# Side-chain substitutions in an antibody Fv modelled against an Actinoplanes flavin reductase

The binder, an antibody Fv, covers a surface formed by loops near the N-terminus of the target and a helical stretch farther along its chain. This surface mixes leucines, prolines and alanines with polar glutamines. The target is a flavin reductase from Actinoplanes, and the sequence used may represent one domain of it.

Target sequence: MTSHEPLWPQGLCAGCGLLWPCEPVVAQLVDEHGLGLPLSAALWKLFDQAAHAVPTAPVLALYEQCIRQPLALAEKLNRGDRR

Starting Fv: VH: QVQLQESGAELVRPGASVKLSCKASGYSITGHILNWVKQRPGQGLEWIGNIVANFAVANYNQKFKDKATLTVDKSSNTAYIQLSSPTSEDSAVYYCTRTSRASDYWGQGTTLTVSA VL: DIQLTQSPALMSASPGEKVTMTCSASSSSSRIYWYQQKPRSSPKPWIYLASNLDSGVPARFSGSGSGTSYSLTISSMEAEDAATYYCQQRPVASRTFGGGTKLELK

This is the structural model for those sequences.
């Protein structure tokens, strides 16, 4: 299996070269936690990891990358799986 | 008009530095990767580099490291590529693209012509 | 020193024919992407991570491969499929395009 670890300070997935957390990481989190609060909690752990790795990063940029966009992607993956 | 708007066609003299722009509309460039791709007439695609807009960290194809400089201006929601000392080999269409987690979005391209 | 070699550089197919084109990497990778480009248009994302169709891509398209050898297949050629197809490899932060395969309608 390809490792989808983050690459810092770029914020890219080392496994696929996409913005981290990439779609495979989000899909795995959805599979492990479902949607809702458990998923949000898992994403906030990723946020914390990113904040420690890039302490100069703007908070809103970290939120957009680690929380808002992954939640939107998770919703899209759930709808796409049924269609 | 919801995607990436690249600057208009440019005609420049050899050696005159040129800066091309790529303005995102309808969304913020924050949280995205902005790539630049070169295509000479009748030739294939060459990746020049990208910049992670959140952190303004640029990554370059080694071939273009001394030619291109990538920047972003978050306040104007615009990415830039500056080409130093242009020659006729720099005449091409330059695309900006947006990548984040799955799908790419491509601008329409900017034609740069470096006159003899 | 990553290079992608696409084969053939030029091919033609009649409507209904099966089309297969290849992308060979100089080093092993599962991170292969495909793009479709028509004349005077920007490239369009077509296949991501070797085998996943991008949104709106017709089901007659498929991608496959592993290691250093990848392919794009059209199960039944249609006139609208005439285009140039580029593969791209994404190591870590960088990206490399293949030289392209031009597919013409016979």
């Amino acid at each position: 299996m390809t490792s989808h670890e983050p690459l810092w300070p770029q914020g890219l997935c080392a496994g696929c070269g996409l913005l981290w957390p990439c779609e495979p990481v989000v899909a795995q989190l959805v599979d492990e936690h479902g949607l809702g609060l458990p998923l949000s909690a898992a994403l906030w752990k990723l946020f914390d990891q990113a904040a420690h790795a890039v302490p100069t990063a703007p908070v809103l940029a970290l939120y957009e990358q680690c929380i808002r966009q992954p939640l939107a992607l998770a919703e899209k993956l759930n709808r796409g799986d049924r269609r | 008009q919801v995607q990436l708007q690249e600057s208009g066609a440019e005609l420049v003299r050899p050696g005159a530095s040129v800066k091309l722009s790529c303005k995102a509309s309808g969304y913020s460039i924050t949280g995205h990767i902005l790539n630049w791709v070169k295509q000479r007439p009748g030739q294939g695609l060459e990746w020049i580099g990208n910049i992670v807009a959140n952190f303004a960290v640029a990554n370059y194809n080694q071939k273009f490291k001394d030619k291109a400089t990538l920047t972003v201006d978050k306040s104007s929601n615009t990415a830039y590529i500056q080409l130093s000392s242009p020659t006729s080999e720099d005449s091409a269409v330059y695309y900006c693209t947006r990548t984040s987690r799955a799908s790419d979005y491509w601008g329409q391209g900017t034609t740069l012509t470096v006159s003899a | 020193d990553i290079q992608l070699t696409q084969s053939p550089a030029l091919m033609s197919a009649s409507p209904g024919e099966k089309v297969t084109m290849t992308c060979s990497a100089s080093s092993s990778s599962s991170r292969i992407y495909w793009y479709q480009q028509k004349p005077r248009s920007s490239p369009k994302p077509w296949i991501y991570l070797a085998s996943n169709l991008d949104s709106g891509v017709p089901a007659r398209f498929s991608g496959s491969g592993s290691g250093t050898s990848y392919s794009l297949t059209i199960s039944s050629m249609e006139a609208e499929d005439a285009a140039t197809y580029y593969c791209q490899q994404r190591p870590v932060a960088s990206r490399t395009f293949g030289g392209g395969t031009k597919l013409e309608l016979k």

Residues are numbered sequentially along each chain, without a standard antibody scheme, and binder residues are marked heavy or light. All structures are computed predictions, and every outcome is calculated from the modelled interface rather than measured. Each mutant is compared with the parent sequence, the best design up to that point.

## Heavy F55L

Heavy F55, in CDR-H2, packs against target Q10, A57 and L62. The F55L mutation boosts predicted affinity for the target and enters the parent sequence.

The leucine only grazes target P9 to G11, A61, L62 and Q65. Neighboring heavy N54 gains a hydrogen bond to the backbone of target A61, while heavy V52 loses its packing on target Q10. A smaller hydrophobic side chain may let the loop settle more comfortably between the target's loop and helix.

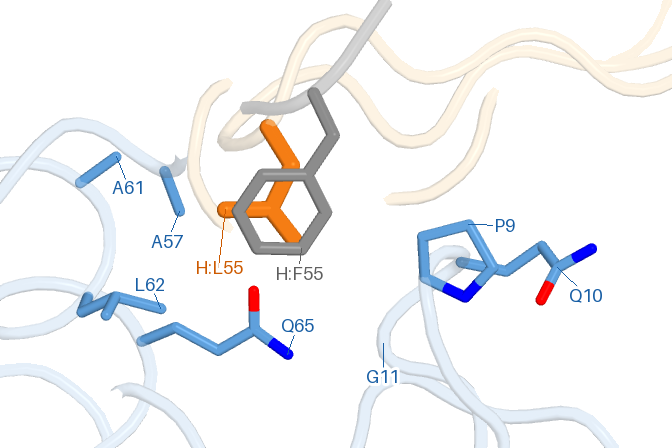
Heavy F55L near target Q10, A57, A61, L62 and Q65, with the old side chain gray, the new one orange and target residues blue. Throughout, dashed lines are the polar contacts of just the one model drawn; the discussion ignores those that don't recur across predictions.

## Heavy N54Y and T99W

Heavy N54 packs on target A61 and hydrogen-bonds to its backbone, while heavy T99, in CDR-H3, lightly touches target L18. The predicted effect of N54Y with T99W on binding is negative, and the pair is dropped.

The pose shifts. The tyrosine lies against target A57, P58 and A61 without the backbone bond, and the tryptophan still only brushes L18. Heavy G31 and H32 gain bonds to target Q69, but heavy V57, heavy R101 and light R31 all lose contacts. Added bulk may displace the Fv, although neither substitution is isolated.

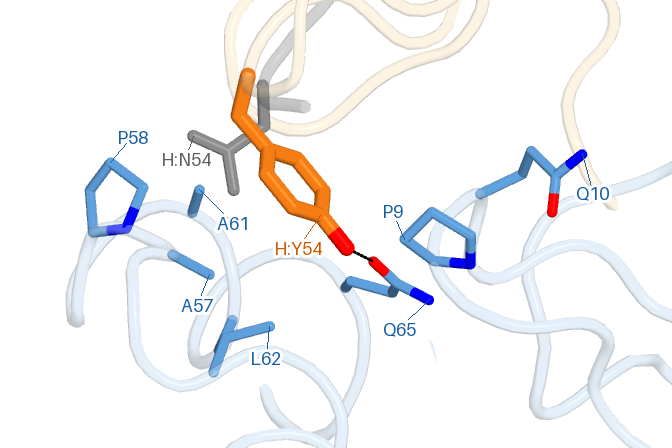
Heavy N54Y near target A57, P58 and A61, with the old binder laid onto the new pose.

## Heavy L55S and S100Y

Heavy L55 rests lightly between target P9 to G11 and the helix, and heavy S100 just reaches target L18. For L55S with S100Y, the prediction is strongly unfavorable, and the parent sequence stands.

The mutant has no reliable modelled placement, so its contacts cannot be read. Lost hydrophobic surface at heavy 55 and crowding at heavy 100 are both possible causes.

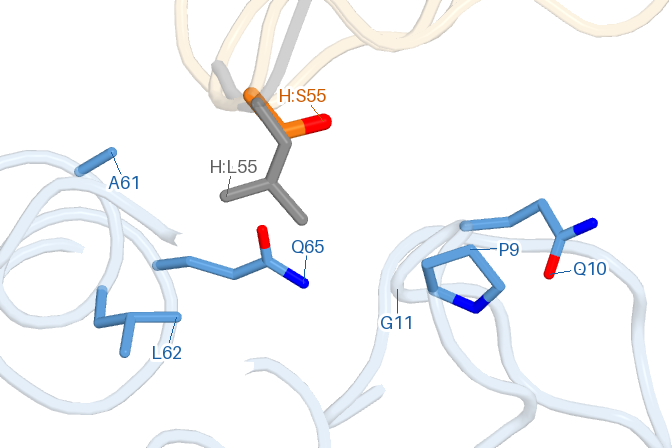
Heavy L55S near target Q10, A61, L62 and Q65, with the mutant laid onto the earlier design's pose.

## Heavy S100G

Heavy S100, with its marginal contact to target L18, is next changed alone. The computed call on S100G is unfavorable for binding, and the serine stays.

In a shifted pose, the glycine forms a backbone-to-backbone hydrogen bond with target L19. Heavy R101 trades packing on target L18 for L73, and light R31 loses its bond to the backbone of target C16. Glycine may loosen CDR-H3, at a cost that the new bond does not repay.

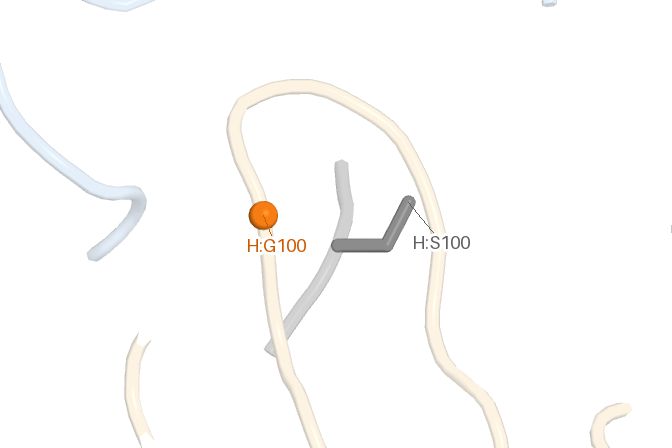
Heavy S100G with the old binder laid onto the new pose and no target residue close enough to be drawn.

## Heavy V52N and V57I

In CDR-H2, heavy V52 packs on target L12 and heavy V57 on target Q10. Together, V52N and V57I tend to improve predicted binding, and both join the parent sequence.

The asparagine hydrogen-bonds to the backbone of target Q10 and to Q65, and packs on L19. The isoleucine contacts target P9. Heavy N54 moves its packing from target A61 to Q65, while heavy N59 loses a bond to Q10 and heavy R101 its packing on L18. An amide bridging the target's loop and helix plausibly helps, but the share of each substitution is unknown.

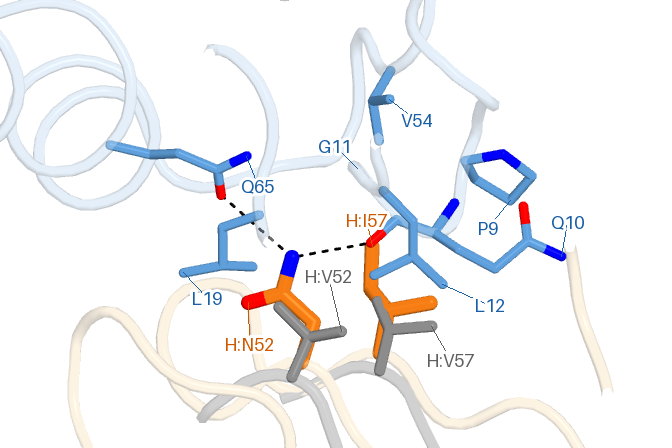
Heavy V52N and V57I near target P9, Q10, L12, L19 and Q65.

## Heavy G31E and N52Q

Heavy G31, in CDR-H1, skims target L19 and Q69, and heavy N52 links target Q10 and Q65. Predicted engagement of the target by the G31E, N52Q mutant wanes sharply, and neither substitution is kept.

No dependable pose emerges. Glutamine retains the amide but is one methylene longer, which could spoil the bridging geometry. Glutamate also brings bulk and charge where there was no side chain, so either change could be responsible.

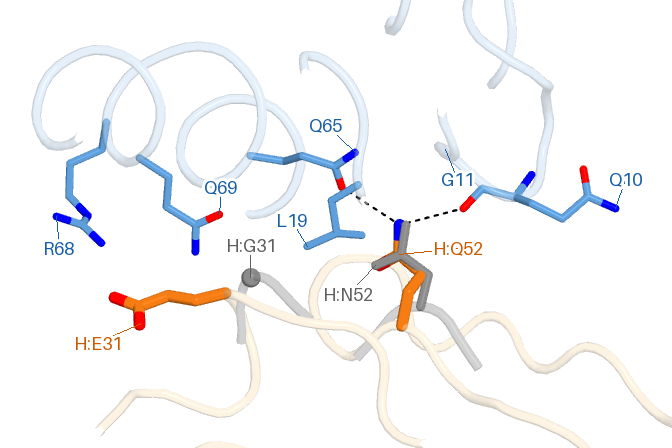
Heavy N52Q and G31E near target Q10, L19, Q65, R68 and Q69.

## Light V92G

Light V92, in CDR-L3, packs against target L7 and A14. The V92G mutation raises predicted affinity and is carried into the parent sequence.

The glycine makes only glancing contact with target L7, C13, A14 and G17. Contacts alone do not explain the gain. Removing a branched side chain may relieve crowding or permit a better backbone conformation.

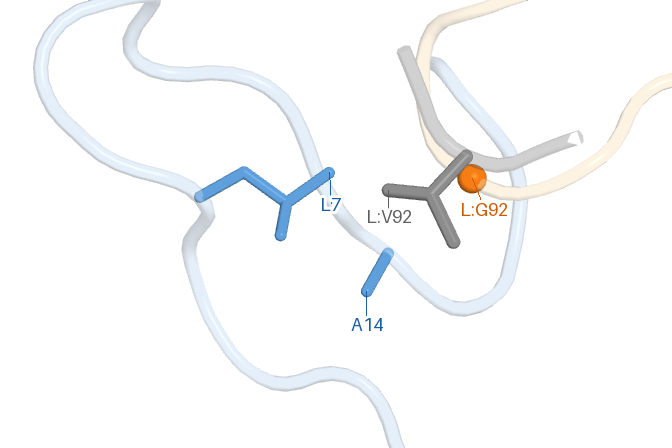
Light V92G near target L7 and A14.

## Heavy N52Y

Heavy N52 bonds to the target Q10 backbone and to Q65 while packing on L19. The modelled effect of N52Y on binding is negative, so the asparagine remains.

The tyrosine packs along target W8 to G11 and still bonds to Q65, but the Q10 backbone bond and L19 contact disappear. The pose shifts, and despite new contacts nearby, heavy I33, N54 and L55 lose packing on target L18, Q65 and A61, respectively. The ring appears too large to fit without disturbing its neighbors.

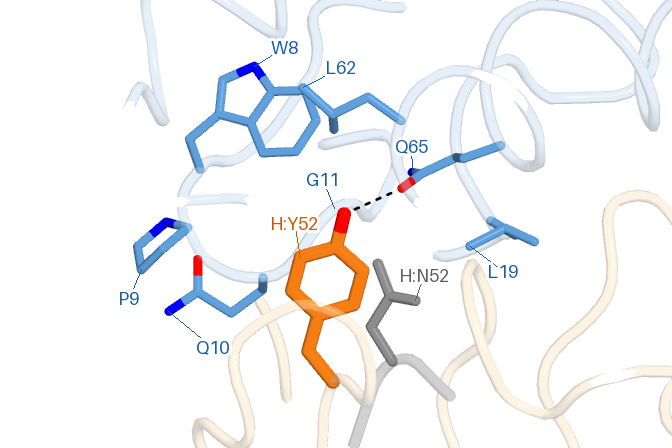
Heavy N52Y near target W8, P9, Q10, G11, L19 and Q65.

## Heavy N59Y

Heavy N59 lies against target Q10. For N59Y, the prediction shows essentially no effect on binding, and the parent sequence is unchanged.

The tyrosine packs on the same glutamine, while heavy I33 loses contact with target L18. The position seems to have room for a ring without offering it a new partner.

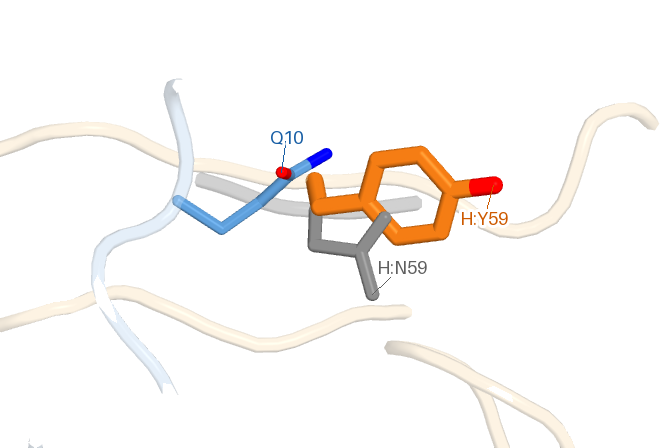
Heavy N59Y beside target Q10.

## Heavy T99K and light R31Y

Heavy T99 brushes target G17 and L18, and light R31, in CDR-L1, hydrogen-bonds to the backbone of target G15. The computed call on this pair is strongly unfavorable, and it is set aside.

The lysine packs on target L18. The tyrosine bonds to target T2 and packs on T2, G15 and C16, and light R95 gains a bond to the G17 backbone. However, the G15 backbone bond is lost, as is the packing of light A93 on target L12. These contacts do not readily explain so large a drop, though confining a charged lysine beside a leucine could contribute.

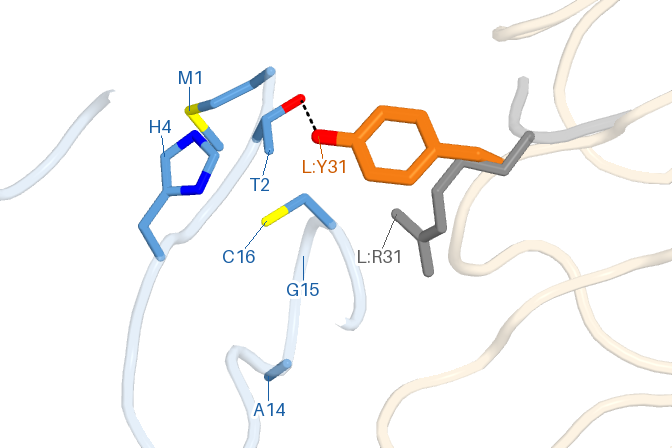
Light R31Y near target T2, G15 and C16.

## Heavy I57F

Heavy I57 packs on target P9 and Q10. I57F tends to leave predicted binding alone and is not adopted.

The phenylalanine covers the same residues. Heavy T30 gains hydrogen bonding to target Q69, while heavy L55 and light A93 lose packing on target A61 and L12. Either hydrophobic shape apparently suits this site.

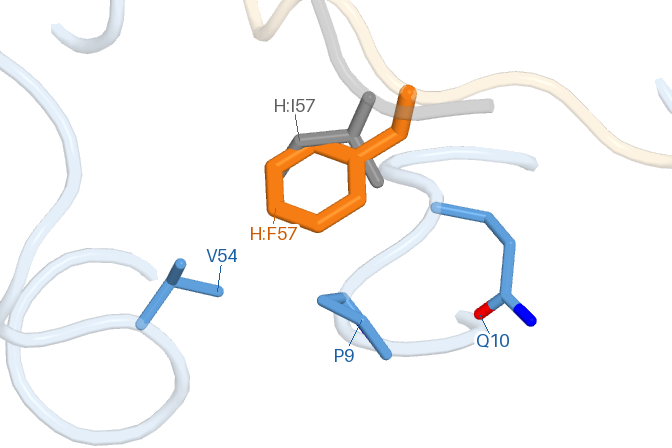
Heavy I57F near target P9, Q10 and V54.

## Heavy N50D

Heavy N50 makes slight contact with target L12. Modelled engagement of the target wanes with N50D, and the parent sequence is retained.

The aspartate touches L12 just as lightly, but light A93 no longer packs on that leucine. Since the shape hardly changes, the likely cost is a negative charge next to a nonpolar side chain.

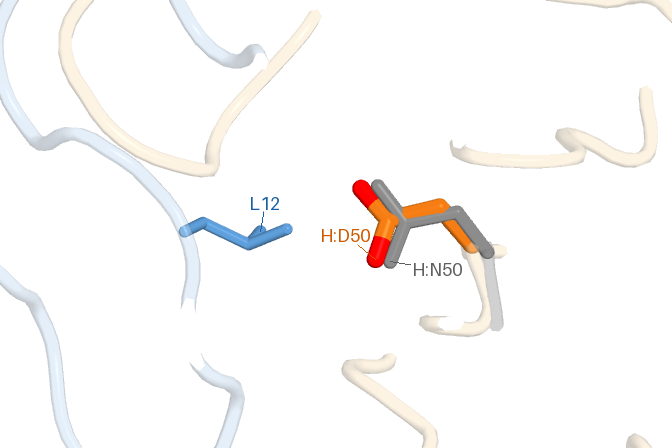
Heavy N50D beside target L12.

## Heavy G31S

Heavy G31 sits at the fringe of target L19 and Q69. The G31S mutation spares predicted affinity but offers no clear gain, so the glycine stays.

The serine keeps the same faint contacts. Heavy T30 gains hydrogen bonding to target Q69, and heavy L55 loses packing on target A61, changes that may offset each other. A small neutral side chain seems to be tolerated here.

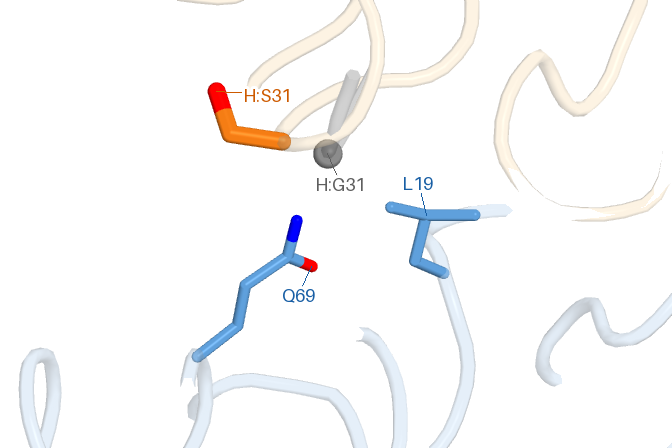
Heavy G31S near target L19 and Q69.

## Heavy L55G

In the current parent sequence, heavy L55 packs on target A61. The predicted effect of L55G on binding is strongly negative, and the leucine is kept.

The glycine has no consistent target contact, and the pose shifts. CDR-H3 gains contacts with target L18 and L19, but heavy N52 loses its Q65 bond and L19 packing, and heavy I33 leaves L18. Given the phenylalanine and serine results, a medium-sized hydrophobic residue probably helps to seat CDR-H2.

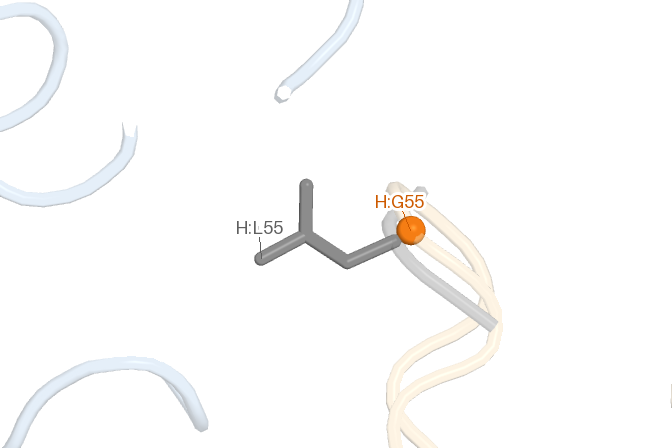
Heavy L55G with the old binder laid onto the new pose and no target residue near enough to be drawn.

## Heavy T30L and N52V

Heavy T30 grazes target Q69, while heavy N52 contacts target Q10, L19 and Q65. For T30L with N52V, the binding prediction is strongly unfavorable, and both are discarded.

The leucine finds no stable partner. The valine returns to target L12 and cannot replace the asparagine's hydrogen bonds, and heavy N54 loses its packing on target Q65. This agrees with a need for asparagine at heavy 52, although T30L may share the cost.

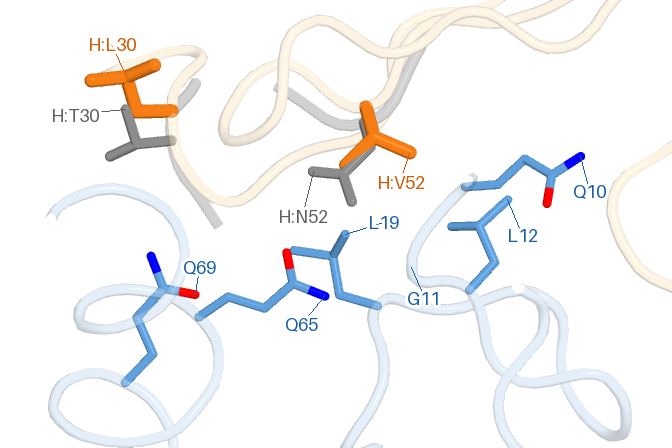
Heavy N52V and T30L near target Q10, L12, L19, Q65 and Q69.

## The final design and the target's preferences

The best design carries heavy V52N, F55L and V57I with light V92G. Its predicted binding is far better than that of the starting Fv, and its modelled interface is of moderate confidence.

Final Fv: VH: QVQLQESGAELVRPGASVKLSCKASGYSITGHILNWVKQRPGQGLEWIGNINANLAIANYNQKFKDKATLTVDKSSNTAYIQLSSPTSEDSAVYYCTRTSRASDYWGQGTTLTVSA VL: DIQLTQSPALMSASPGEKVTMTCSASSSSSRIYWYQQKPRSSPKPWIYLASNLDSGVPARFSGSGSGTSYSLTISSMEAEDAATYYCQQRPGASRTFGGGTKLELK

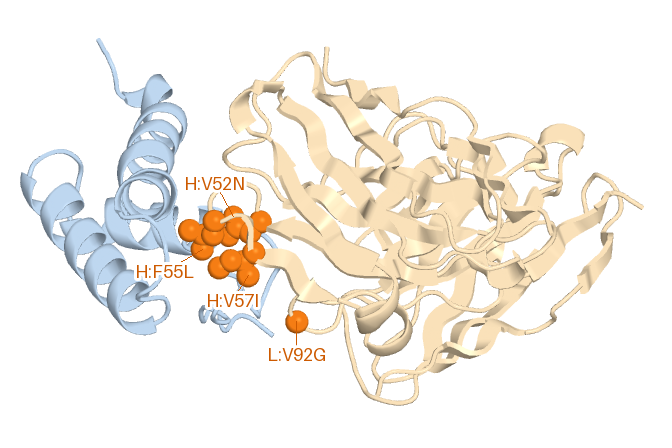
The final complex, with the target pale blue, the binder pale orange and side chains that differ from the start as orange spheres.

The predictions favor an interface centered on CDR-H2. Asparagine at heavy 52 bridges the target Q10 backbone and Q65, leucine at heavy 55 rests on target A61, and isoleucine or phenylalanine at heavy 57 covers target P9 and Q10. Heavy N54 packs on target Q65 and bonds to Q69. Around this center, heavy I33 packs on target L12, L18 and L19, heavy R101 forms a salt bridge with target E23, light R31 bonds to the target G15 backbone, and light A93 contacts target L12. Heavy I33, heavy R101 and light A93 are never varied, so their roles rest on the model's contacts alone.

Glycine is favored over valine at light 92, while heavy 31 tolerates serine and heavy 59 tyrosine. The predictions argue against glycine at heavy 55 or 100, tyrosine at heavy 52, and a negative charge at heavy 50. They favor side chains that preserve the pose and the bridge between loop and helix over those that merely add contacts.